# Fitting a minibinder to a calcium-binding protein from Dankookia rubra

How does a small protein grip a surface built largely from β-strands and glycine-rich loops? This site on a calcium-binding protein from Dankookia rubra mixes nonpolar side chains with exposed backbone groups. A binder must cover the former closely without depriving the latter of hydrogen-bond partners.

Target sequence: MQPAPNQPMGFCLGLIFRRTTMGSRTGSDAHDVIFGSAGADLLSGMGGNDMLFGGAGADTIISGTNIDVLIGGAGADTFIFQRGDGADLIADARIGIDHVLIIGVEQDEVSFHAGEDGTLQAWYGGTDGSAADHGTITLSGYTMNDVGAMRDLFIFG

Starting binder, 63 residues: QYRRFDIPGYTLELLPVIYAAFLAYLATLESPEDRAAFDEKMIEFAEELEDGEEPDGIRVRRR

All structures and binding effects here are computational predictions, not experimental measurements. Each variant is made from, and compared with, the incumbent, the best design so far. Mutations always refer to the binder.

## R35->K

Binder R35, in helix 2, makes no lasting target contact. Where does this variant land relative to the incumbent?

Prediction: About level. Lysine keeps the charge and likewise stays clear of the target. The starting design remains the incumbent.

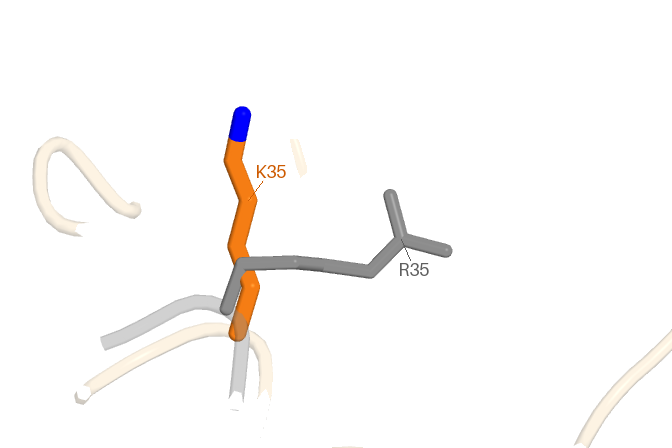
R35->K, with no target residue near enough to draw; close-ups show old side chains gray, new ones orange and target residues blue. Only one of the repeated predictions is pictured each time, with dashes for its possible hydrogen bonds; the text counts only contacts that most of the models share.

## F38->I

Binder F38, in helix 2, rests on target V33. What is the expected outcome?

Prediction: Probably diminished binding. No reliable pose emerges. The shorter, branched isoleucine may cover the valine less well than a flat ring.

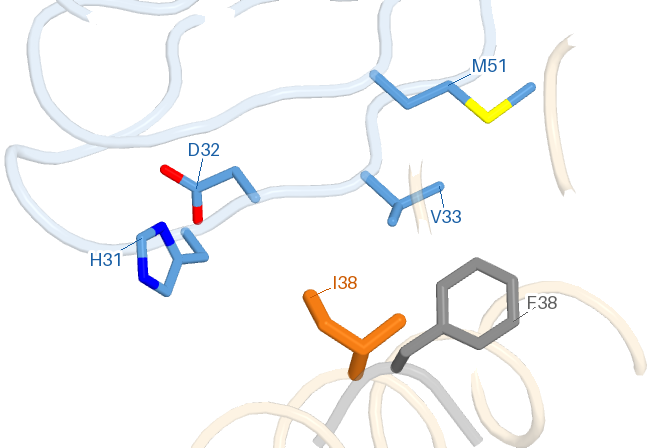
F38->I near target H31, V33 and M51.

## V17->I + F22->I + D56->E

In binder helix 1, V17 meets target A91 and D92, and F22 meets target M51. Binder loop residue D56 grazes target F53 and A74. How should binding compare?

Prediction: Likely impaired, with an uncertain pose. Losing the ring beside the methionine could matter, but no mutation is isolated.

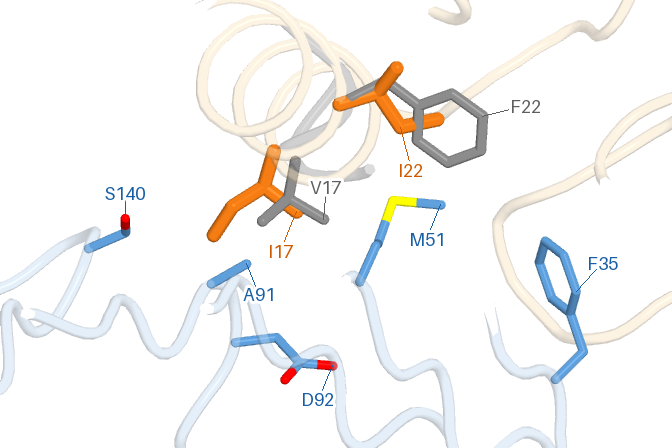
V17->I and F22->I near target M51, A91 and D92.

## A21->L

Binder A21, in helix 1, lies against target I71. How does leucine change affinity?

Prediction: It probably lowers it sharply. The binder has no dependable placement, suggesting that the helix sits too close to the target here for extra bulk.

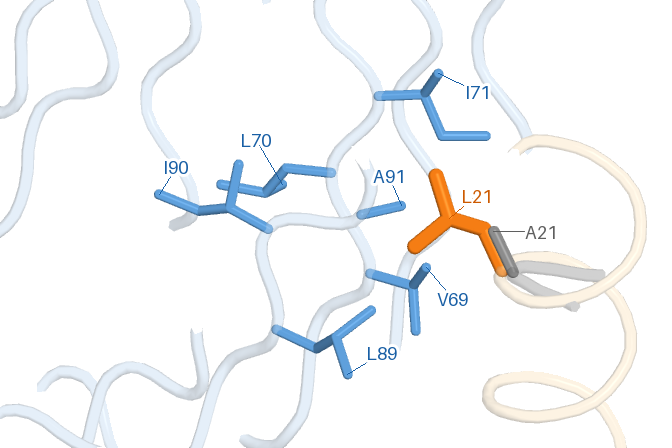
A21->L laid onto the incumbent's pose, near target V69, I71 and L89.

## V17->M + F45->D + P55->M

Binder V17 touches target A91 and D92, F45 in helix 2 covers target F35, and P55 in strand 3 meets target F53. Would dropping this variant mean missing a better binder?

Prediction: No, binding declines. The pose is unresolved. Replacing aromatic packing with a carboxylate at 45 is one plausible cost among the changes.

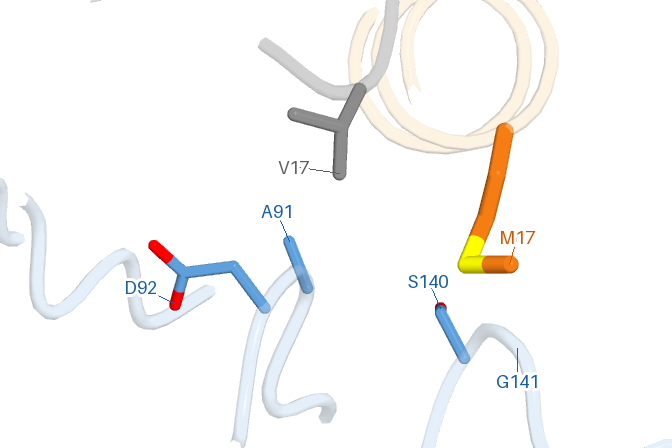
V17->M laid onto the incumbent's pose, near target A91 and D92.

## T28->S + R35->Q + M42->I

Binder T28, in helix 1, touches target N49 and I67, and its backbone hydrogen-bonds to that asparagine. Binder R35 has no steady partner, while M42 in helix 2 leans on target F35. Where does this variant land?

Prediction: Below the incumbent. Without a trustworthy pose, contacts cannot explain the decline.

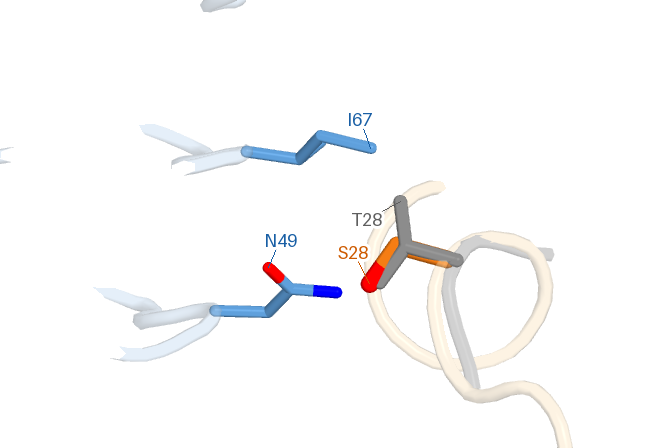
T28->S beside target N49 and I67.

## T28->S + E30->D + P55->Y

Binder T28 meets target N49 and I67, loop residue E30 has no steady partner, and P55 touches target F53. What outcome is expected?

Prediction: Probably much improved binding. Binder S28 preserves the threonine's contacts, and D30 stays unengaged. Binder Y55 spreads across target F17, F35, F53 and G55, hydrogen-bonding to the backbone of target G36 and F53.

The pose shifts. Binder F45 gains target F17, binder F22 gains target F53 and binder K41 gains target F35, while helix 1 gives up some contacts with target D32, I71 and D92. Tyrosine is the likeliest cause, since it can serve both aromatic and backbone partners, though it is not tested alone. All three mutations carry forward into the new incumbent.

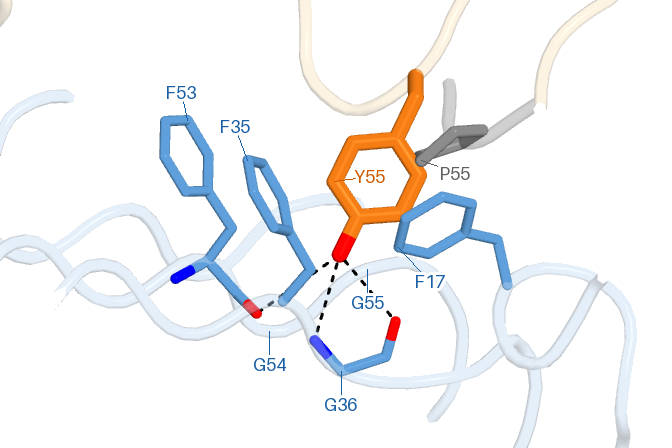
P55->Y among target F17, F35, G36, F53 and G55.

## I18->L + F45->H + E48->D

Binder I18, in helix 1, touches target I71, and binder F45 covers target F17 and F35. Binder E48, in helix 2, lies on target F17 and bonds through its backbone to target R18. How should binding compare?

Prediction: Likely severely impaired. Binder L18 keeps target I71, but H45 retains only target F35, and D48 merely brushes target R19. Binder Y55 also loses target F17, and binder E53 loses its salt bridge to target R18. The smaller, more polar replacements at 45 and 48 may release this edge of the site.

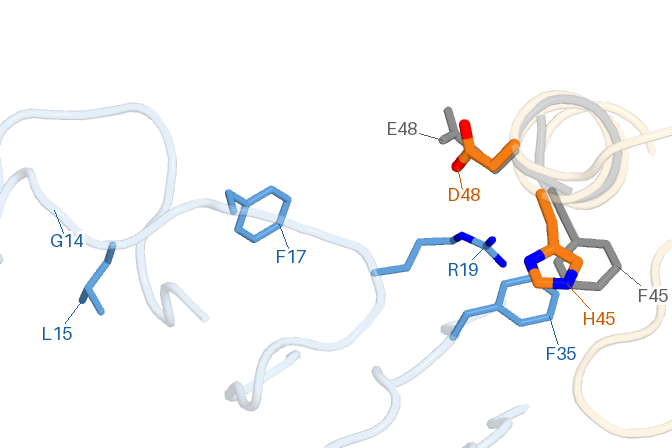
E48->D and F45->H near target F17, R19 and F35.

## A21->R + Y25->I + E53->M

Binder A21 now skims the patch around target I71. Binder Y25, in helix 1, covers target V33, N49, D50, M51 and V69 and hydrogen-bonds to the asparagine's backbone. Binder E53, in strand 3, pairs with target R18. What happens to affinity?

Prediction: It probably falls steeply. No credible pose results. Crowding at 21, the missing ring and the forfeited salt bridge could each contribute.

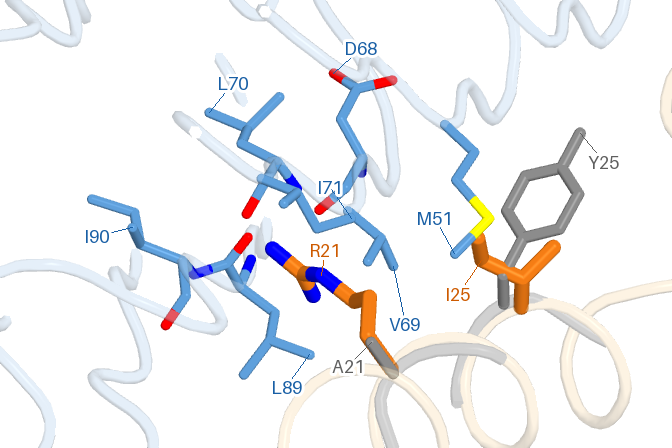
Y25->I and A21->R laid onto the incumbent's pose, near target M51, V69 and I71.

## D34->S + E48->A + E50->Q

Binder D34, in helix 2, touches and hydrogen-bonds to target H31. Binder E48 engages target F17 and R18, and binder loop residue E50 brushes that arginine. Would skipping this variant mean missing a better binder?

Prediction: No, binding declines greatly. The pose is uncertain. Removing acidic groups near histidine and arginine may weaken polar attraction, and alanine offers the phenylalanine little surface.

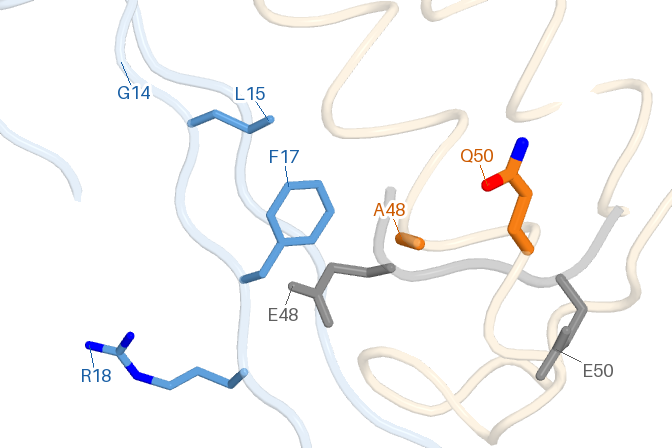
E48->A and E50->Q near target L15, F17 and R18.

## E48->W + Y55->H + D56->K

Binder E48 meets target F17 and R18, and Y55 spans the aromatic patch. Binder D56 touches target G55 and I71, bonding to the glycine's backbone. Where does this variant land?

Prediction: Far below the incumbent, with no convincing pose. Histidine may lack tyrosine's reach, although added bulk at 48 and reversed charge at 56 are also suspects.

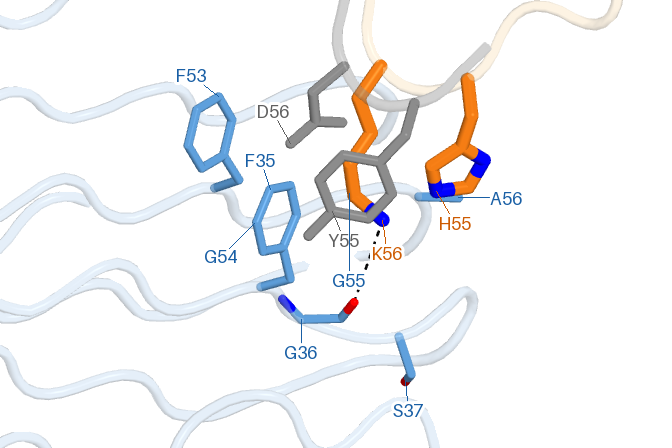
D56->K and Y55->H near target F35, G36, F53 and G55.

## R35->K

Binder R35 still has no steady target partner. What is expected of lysine in the current incumbent?

Prediction: Probably diminished binding. K35 makes no lasting contact either, while packing reshuffles elsewhere, with binder F22 leaving target F53 and binder K41 leaving target F35. No direct contact explains why this once neutral mutation now costs something.

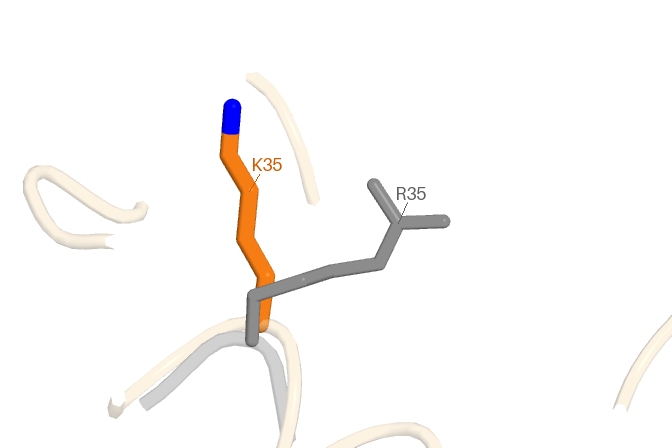
R35->K, with no target residue near enough to draw.

## M42->I

Binder M42 leans on target F35. How should isoleucine compare?

Prediction: Likely improved. I42 keeps that contact. Binder I18, A21 and D56 gain target F53, I71 and G73, respectively, though some other contacts lapse, including the bond from binder D56 to target G55. A less flexible side chain may seat the helix better. The earlier decline involving M42->I came with other mutations and before Y55, so context may matter. This variant becomes the incumbent.

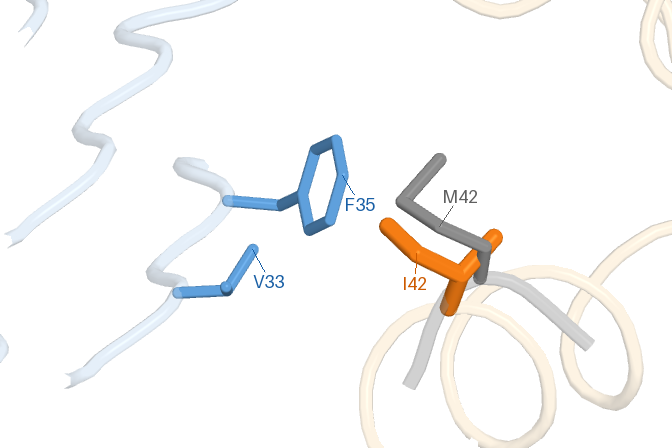
M42->I beside target V33 and F35.

## F38->Y

Binder F38 rests on target V33. How does an added hydroxyl change affinity?

Prediction: It probably lowers it greatly. The ring still meets target V33, but binder Y55 loses packing against target G36, and binder D56 against target G73. The hydroxyl gains no target hydrogen bond and may fit poorly in these nonpolar surroundings.

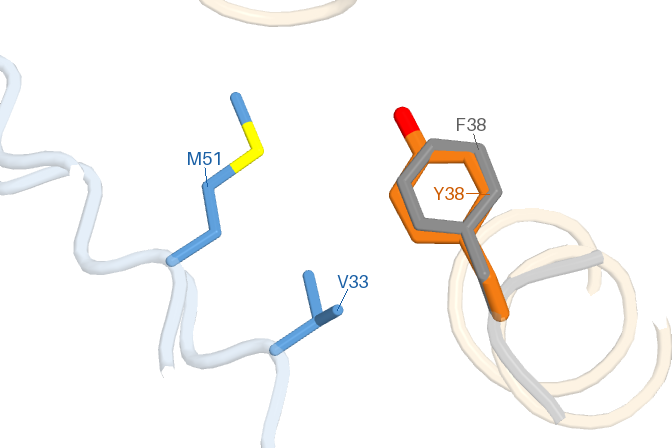
F38->Y beside target V33 and M51.

## V17->N + Y25->F + E50->V

Binder V17 touches target A91, Y25 covers the patch around target M51 and bonds to target N49's backbone, and E50 has no steady partner. Would dropping this variant mean missing a better binder?

Prediction: No, it binds about the same. Binder F25 keeps the packing without the hydrogen bond, N17 bonds to target A91's backbone, and V50 grazes target R18. The ring at 25 seems more important than its hydroxyl, although the new bond could be compensating. The incumbent stays.

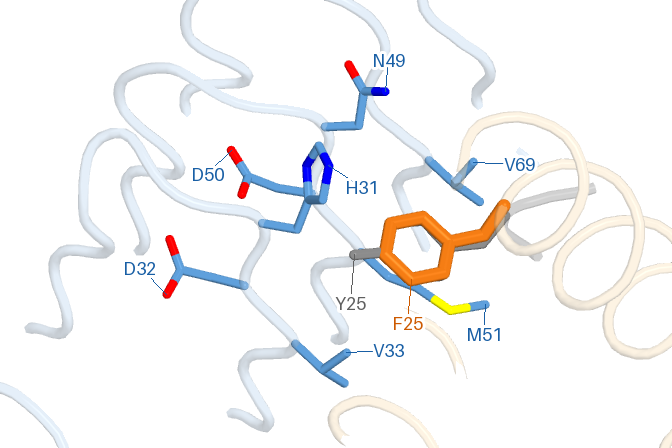
Y25->F among target V33, N49, D50, M51 and V69.

## Y25->N + I42->M + Y55->L

Binder Y25 covers the patch around target M51, I42 meets target F35, and Y55 spans target F17, F35 and F53. Where does this variant land?

Prediction: Far below the incumbent. Its placement is unreliable. Besides reversing the gain at 42, it removes both broadly packed tyrosine rings, probably the greater cost.

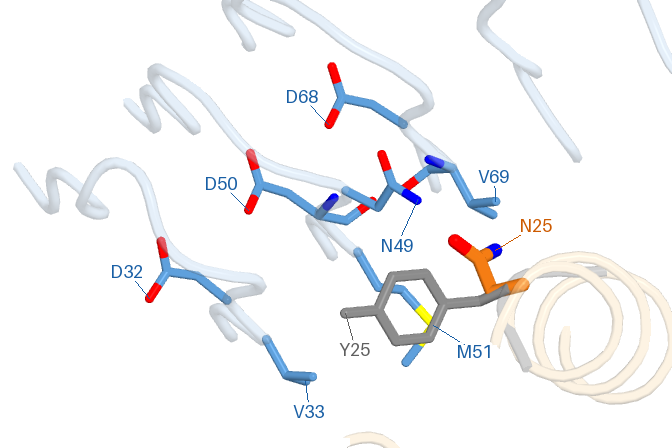
Y25->N laid onto the incumbent's pose, near target V33, N49, M51 and V69.

## A21->K + E50->D + E53->Q

Binder A21 lies against target I71, E50 has no steady partner, and E53 forms a salt bridge with target R18. What outcome is expected?

Prediction: Probably much diminished binding, without a settled pose. Lysine may crowd a nonpolar spot, as other large residues at 21 seem to, and glutamine cannot form the salt bridge.

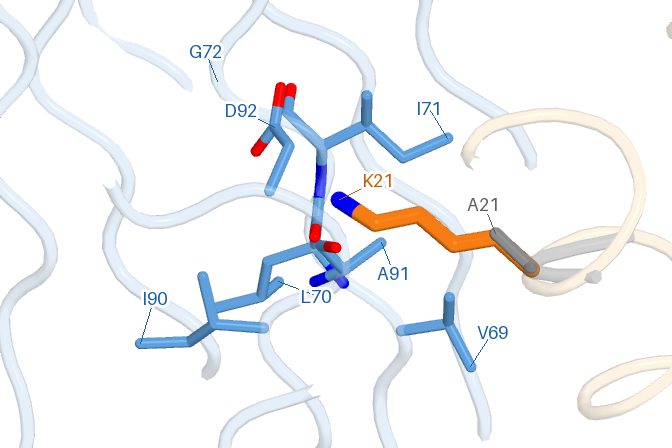
A21->K laid onto the incumbent's pose, near target V69, I71 and A91.

## What does this target want from a binder?

The best design carries T28->S + E30->D + P55->Y + M42->I. It is predicted to bind far better than the start, with a confidently modelled interface.

Final sequence: QYRRFDIPGYTLELLPVIYAAFLAYLASLDSPEDRAAFDEKIIEFAEELEDGEEYDGIRVRRR

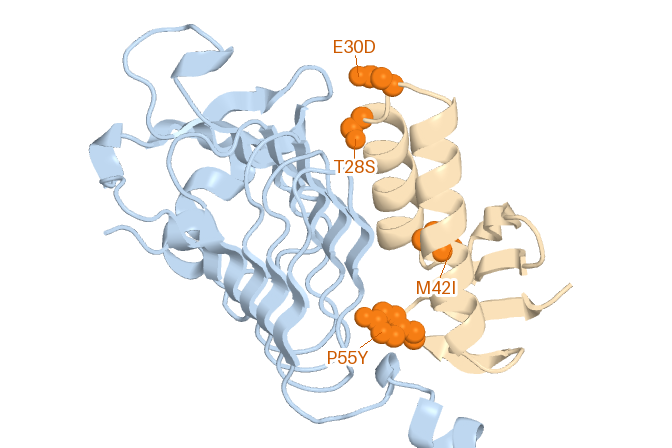
The final complex, with the target pale blue, the binder pale orange and side chains that differ from the start as orange spheres.

The predictions favor broad aromatic packing. Binder Y55 covers target F17, F35 and F53 while bonding to nearby backbone, supported by binder F45 and by I42 against target F35. An aromatic ring at binder 25 covers target V33, M51 and V69, and phenylalanine is preferred at binder 38. Position 21, facing target I71, appears to need a small side chain.

At the edge, the predictions favor keeping binder E48 against target F17 and binder E53 paired with target R18, though neither is tested alone. They disfavor bulk at 21, isoleucine or tyrosine at 38, and combinations that remove the rings at 25 or 55 or make 45 polar.